Student: The target is a DUF86 domain-containing protein from Cyanobacteriota: MERDKQSILDIVDSIHLIFEYLQSTNWENFEQNTKDQDAVIRRLTIIGEATKRLSHEFRSRNPEIPWRKMAGLRDIIVHEYDDLKLDIIRQIIEVELPAVLQSLQPLLPPPPENQSND

The starting nanobody, numbered sequentially like the target, is: EVQLVESGGGLVQPGGSLRLSCAASGFNFNLFLVSWVRQAPGKGLEWIGRILGPSSTAYNPSLKSLVTISRDNSKNTLYLQMNSLRAEDTATYYCATERFTLRSFATLDYWGQGTTVTVSS

The two are predicted to dock like this:
Amino acid sequence: MERDKQSILDIVDSIHLIFEYLQSTNWENFEQNTKDQDAVIRRLTIIGEATKRLSHEFRSRNPEIPWRKMAGLRDIIVHEYDDLKLDIIRQIIEVELPAVLQSLQPLLPPPPENQSND
Amino acid sequence: EVQLVESGGGLVQPGGSLRLSCAASGFNFNLFLVSWVRQAPGKGLEWIGRILGPSSTAYNPSLKSLVTISRDNSKNTLYLQMNSLRAEDTATYYCATERFTLRSFATLDYWGQGTTVTVSS
């Protein structure tokens, strides 16, 4: 299923971008930085939408992956009203996303042969 | 300041074995996909396999019986164990982080300088 493969790549790319956004910052600075917060929320939204695009067949073949939780990542944050729940975002990034990434790794394609090293 | 440094290359006889090392720094090694790739002289890159975290590996099916990727949990170091080496395994071996783009391709993002393995009698 090539469409399912693209959705998995979108999920993994968005997870890695979240990790990159936070790699050089701490949670106190993140709390003060609306731009970083908006970027993380956008990536969580993309993860949720990509999960919703996965076929039922694909999800049925991979039942150990928490598809419903992944699809709802943005909704968890939005339903926390006016205050951004940083403890929830922290839990997602430090615990949930690494576990999801580990579960998705066997499904990823190899790099193309035509890449060059810089 | 991501840095990857390969080591352990050298001259080995056909049928021999060799273990390569990749020392990583400047990023959370357990959260990013790291690959071993190789490039024989005058050839394109060949993907060997990847690791995420302590034990989640995937391999190029044509090389799976010859290679094992592992990491030392006490270090930010991953290993490539190669067995039953042949002359065609002569190449420069790199470790690199993987990144996926909107075009459905895995790309190699940060690279080591490589370590050269020569298989020759």

Tutor: All the structures and binding outcomes here are predictions rather than measurements.

Student: What does mutating the binder's arginine 99 to phenylalanine do?

Tutor: It gives a predicted loss. A positive charge in the CDR3 loop becomes an aromatic ring, but neither design has a reliable placement on the target, so contacts cannot explain the result.

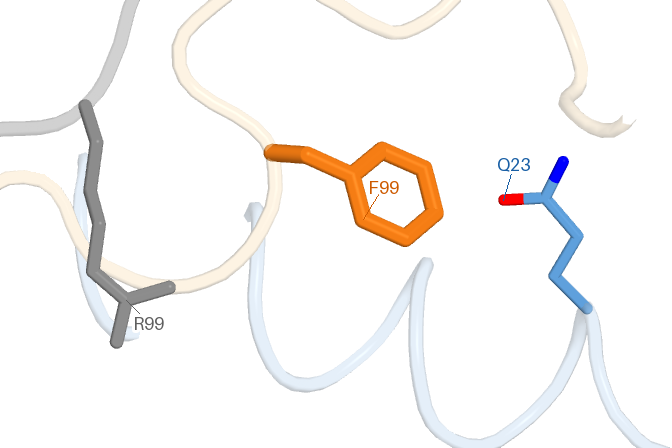
Arginine 99 to phenylalanine near target Gln23, with the old binder overlaid on the new pose, the old side chain gray, the new one orange and target residues blue. These views use one predicted model apiece and draw its polar contacts as dashes; the text counts only contacts that most of the models share.

Student: And its neighbor, phenylalanine 100 to glutamate?

Tutor: Also a predicted loss. An acid replaces a hydrophobic ring, and the binding position remains uncertain.

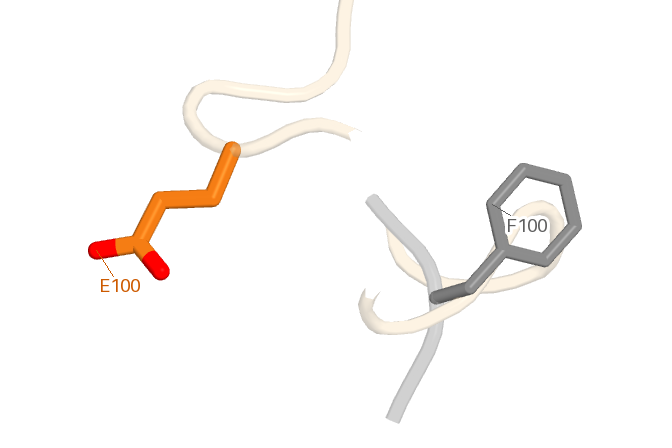
Phenylalanine 100 to glutamate, with the old binder overlaid on the new pose and no target residue close enough to draw.

Student: What about leucine 108 to histidine?

Tutor: A loss is predicted. This CDR3 side chain becomes more polar, with no dependable contacts to interpret.

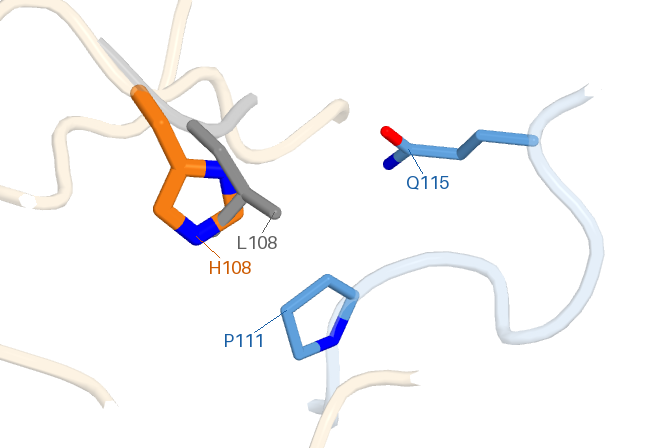
Leucine 108 to histidine beside target Pro111 and Gln115.

Student: In CDR1, how does phenylalanine 32 to alanine fare?

Tutor: It brings a predicted loss. Alanine offers much less packing surface, though neither design is placed well enough to show whether that is the cause.

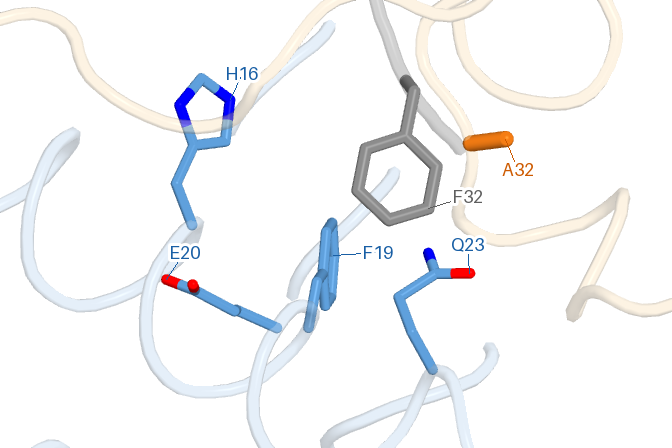
Phenylalanine 32 to alanine with target His16, Phe19, Glu20 and Gln23.

Student: What about phenylalanine 100 to asparagine?

Tutor: Another predicted loss, again without a trustworthy pose. Neutral and charged polar replacements both do worse, suggesting that hydrophobic bulk matters here.

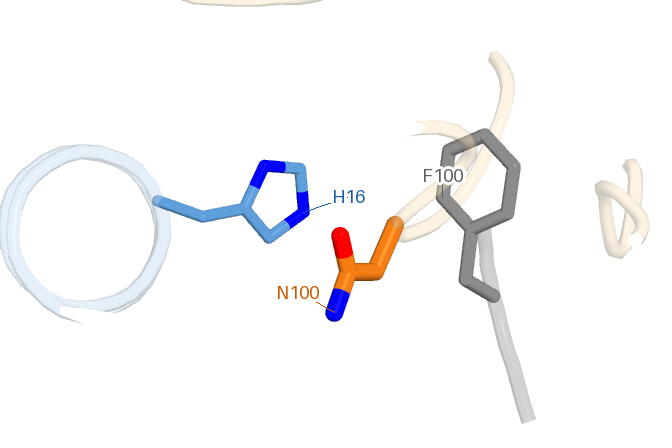
Phenylalanine 100 to asparagine near target His16, with the old binder overlaid on the new pose.

Student: And arginine 50 to isoleucine, in CDR2?

Tutor: That is a predicted loss, so the start remains the working design. Isoleucine lacks arginine's charge and side-chain hydrogen bond donors, but any target partners are unresolved.

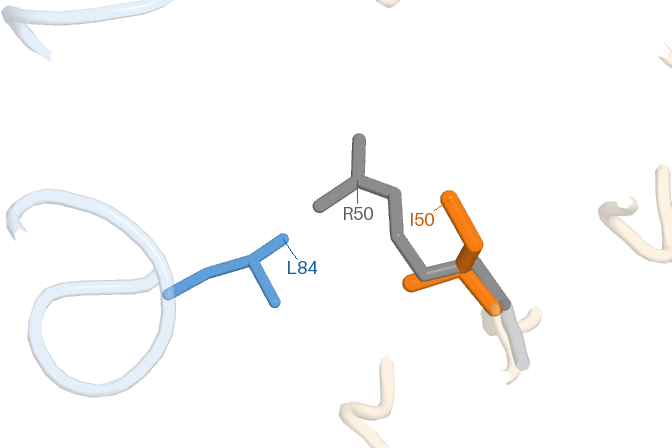
Arginine 50 to isoleucine near target Leu84, with the old binder overlaid on the new pose.

Student: What happens with leucine 102 to arginine, in CDR3?

Tutor: It yields a predicted gain and becomes the working design. The nanobody now has a credible placement, in which Arg102 just grazes target Gln6. A charged side chain may suit these polar surroundings better than leucine, though so faint a contact explains little.

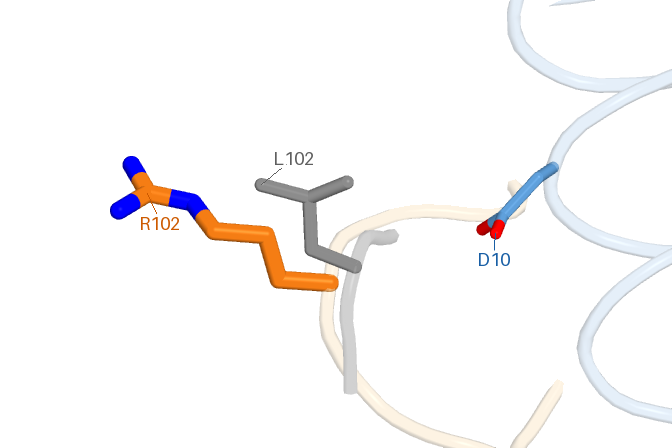
Leucine 102 to arginine beside target Asp10.

Student: From there, what about phenylalanine 32 to leucine?

Tutor: The result is a predicted loss. The ring rests against His16, Phe19 and Glu20 on a target helix, and with leucine the placement becomes unreliable. Since alanine also does worse, this patch seems to prefer a broad aromatic face.

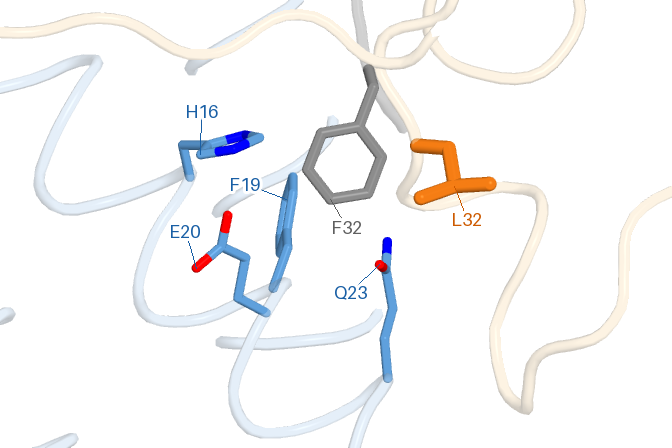
Phenylalanine 32 to leucine with target His16, Phe19, Glu20 and Gln23.

Student: Next door, leucine 31 to aspartate?

Tutor: A large predicted loss. Leu31 nestles against target Phe19 and Pro98, while its backbone hydrogen bonds to target His16. The variant has no dependable pose, plausibly because burying a charge against those nonpolar rings is costly.

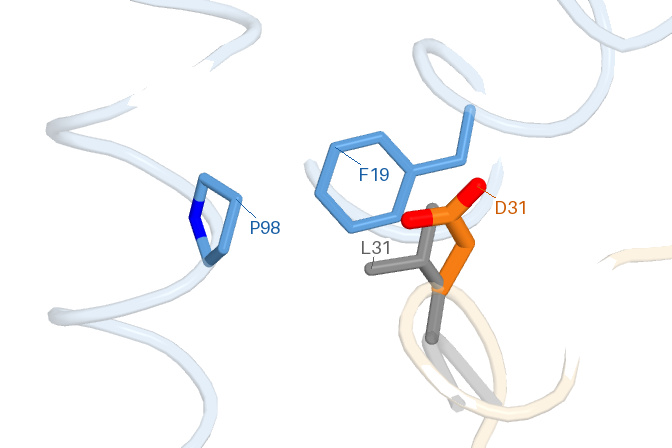
Leucine 31 to aspartate beside target Phe19 and Pro98.

Student: How about combining glycine 26 to arginine, arginine 50 to serine and leucine 108 to aspartate?

Tutor: Together they cause a large predicted loss. Beforehand, Gly26 in CDR1 only brushes target Gln23. Arg50 lies against target Gln105 and hydrogen bonds to the target backbone at Leu108 and Pro109. The binder's own Leu108 meets target Pro111 and Gln115, with a backbone hydrogen bond to the latter. Afterward, the placement is uncertain. Replacing two well-connected residues is a likely cause, but the effects cannot be separated.

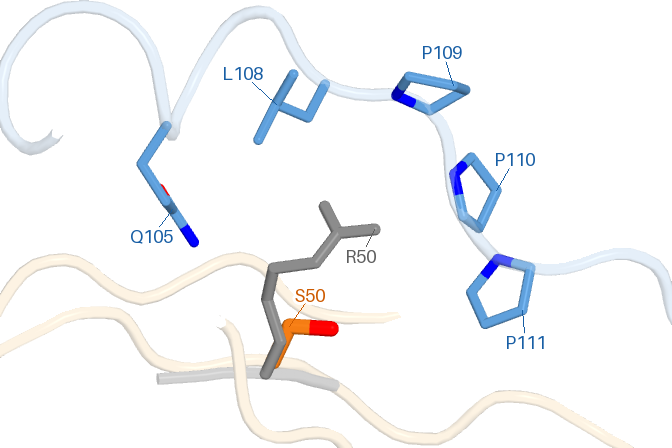
Arginine 50 to serine, overlaid on the earlier design's pose, with target Gln105, Leu108 and Pro109 to Pro111.

Student: What does serine 56 to asparagine do in CDR2?

Tutor: It produces a predicted gain and is carried forward. Serine hydrogen bonds to target Gln105. Asparagine sits against target Gln102 and Gln105 and hydrogen bonds to both the backbone and side chain of Gln102, which also gains a bond to the binder's Leu52 backbone. The longer amide probably reaches partners that serine cannot.

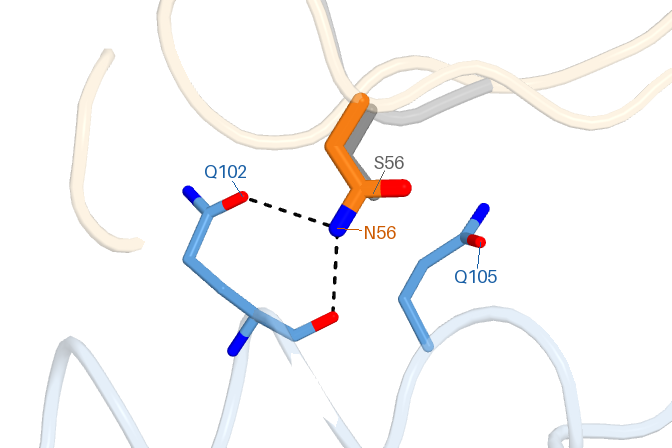
Serine 56 to asparagine with target Gln102 and Gln105.

Student: And phenylalanine 27 to aspartate, in CDR1?

Tutor: The predicted loss is large. Either residue merely skims target Gln23, so direct contacts do not explain it. However, binder Phe32 loses its packing against target Phe19, hinting that Phe27 supports the loop's shape.

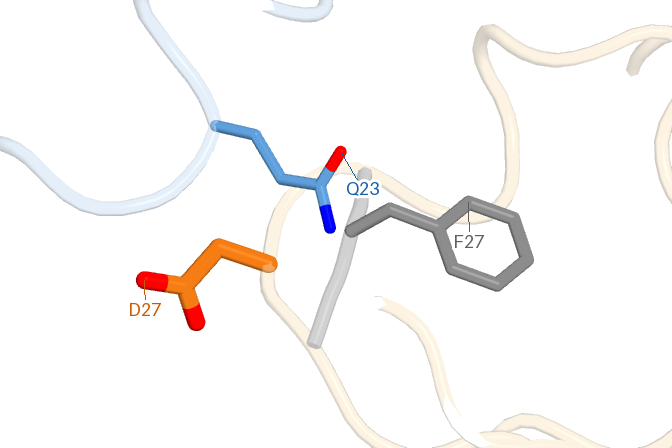
Phenylalanine 27 to aspartate near target Gln23, with the old binder overlaid on the new pose.

Student: What about phenylalanine 105 to glycine, in CDR3?

Tutor: A gain is predicted, and the mutation joins the working design. The ring's contact with target Pro112 goes, and glycine hardly reaches target Leu9. Elsewhere, binder Leu31 gains a backbone hydrogen bond to target His16, and Arg102 settles against target Asp10, although near the target's similarly charged Arg53. Glycine's small size and flexibility may let the loop seat better.

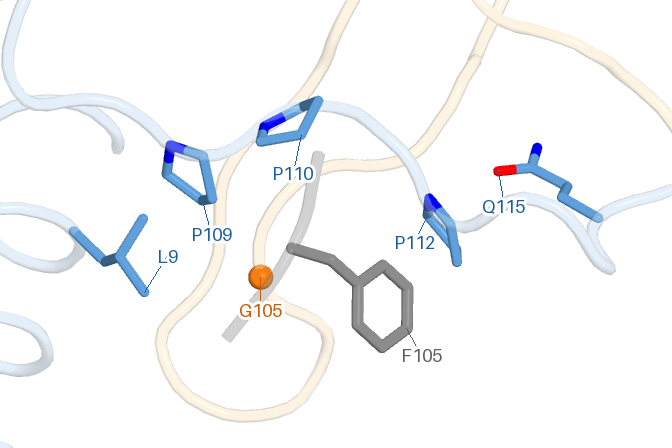
Phenylalanine 105 to glycine with target Leu9, Pro109, Pro110, Pro112 and Gln115.

Student: How do asparagine 28 to threonine, asparagine 30 to aspartate and leucine 33 to phenylalanine fare together?

Tutor: This CDR1 variant shows a predicted gain, and all three mutations stay. Thr28 keeps the backbone hydrogen bond to target Gln23 and adds one from its side chain. Position 30 gives up a marginal contact with target Gln102. Phe33 retains leucine's packing against target Gln105 and Leu108 and extends to His16 and Leu101.

Elsewhere, binder Phe32 picks up target Gln23, while target Gln105 gains a hydrogen bond from Arg50 and trades packing with Leu52 for Ala58. The binder loses the hydrogen bonds from Leu31 to His16 and from Asn56 to the Gln102 side chain. The larger ring may help by bridging two helical stretches, but no mutation can take sole credit.

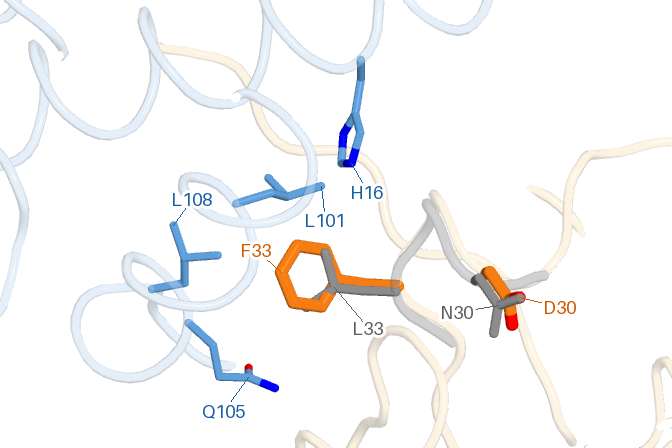
Leucine 33 to phenylalanine and asparagine 30 to aspartate, with target His16, Leu101, Gln105 and Leu108.

Student: What about phenylalanine 33 to glutamate?

Tutor: It leads to a large predicted loss. The ring spans target His16, Leu101, Gln105 and Leu108, whereas the variant cannot be placed reliably. A carboxylate probably suits the two leucines poorly.

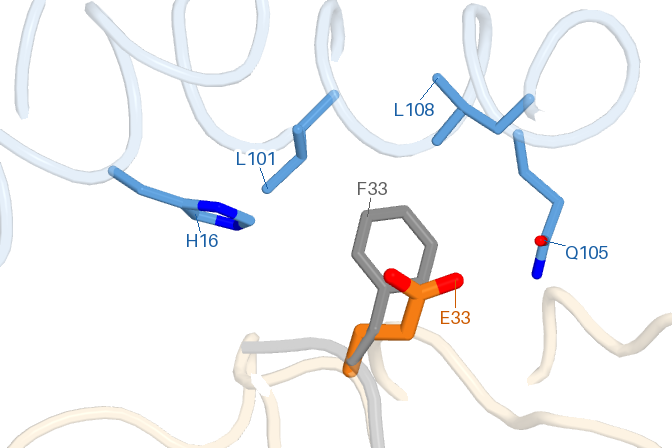
Phenylalanine 33 to glutamate, overlaid on the earlier design's pose, with target His16, Leu101, Gln105 and Leu108.

Student: And asparagine 56 to leucine, threonine 57 to tyrosine and phenylalanine 100 to tryptophan?

Tutor: That combination gives a large predicted loss. In the working design, Asn56 hydrogen bonds to target Gln102 and Gln105, Thr57 lightly touches that same Gln105, and Phe100 fits among target Leu9, Val12, Leu108 and Pro109. The variant has no convincing pose. Leucine lacks the bonding amide and the larger rings may crowd the interface, but their separate effects are unknown.

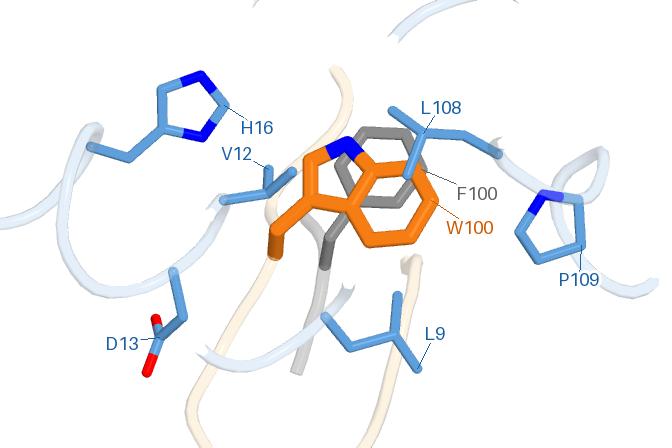
Phenylalanine 100 to tryptophan with target Leu9, Val12, Asp13, His16, Leu108 and Pro109.

Student: Which design ranks best overall?

Tutor: The working design carrying Thr28, Asp30, Phe33, Asn56, Arg102 and Gly105, with a confidently modelled interface and a large predicted gain over the start: EVQLVESGGGLVQPGGSLRLSCAASGFTFDLFFVSWVRQAPGKGLEWIGRILGPSNTAYNPSLKSLVTISRDNSKNTLYLQMNSLRAEDTATYYCATERFTRRSGATLDYWGQGTTVTVSS

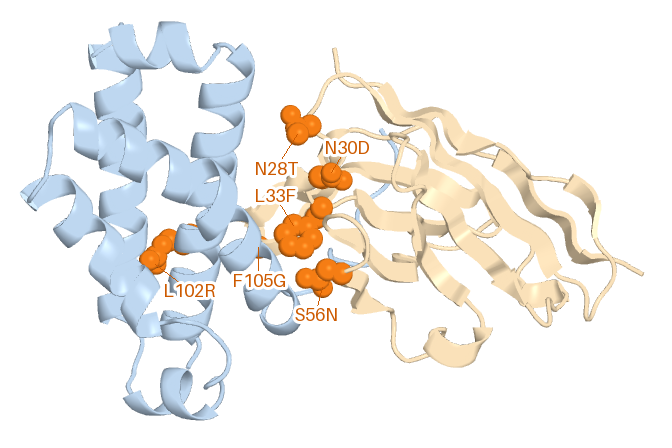
The final complex, with the target pale blue, the binder pale orange and side chains that differ from the start as orange spheres.

Student: So what does this target want from a binder?

Tutor: The predictions favor hydrophobic side chains against its helices: leucine at binder position 31 and phenylalanine at 32, 33 and 100. Around these, they favor polar partners. Binder Thr28, Arg50 and Asn56 hydrogen bond to target Gln23, Gln105 and Gln102 respectively, while Arg99 and Arg102 form salt bridges with target Glu20 and Asp10. Binder Trp47, Ala106, Leu108 and Trp111 line the target's proline-rich tail.

They also favor phenylalanine at 27 and glycine at 105, perhaps for loop shape. They disfavor acids at 27, 31, 33 and 100, smaller side chains at 32, histidine at 108, and hydrophobic replacements for the interface arginines.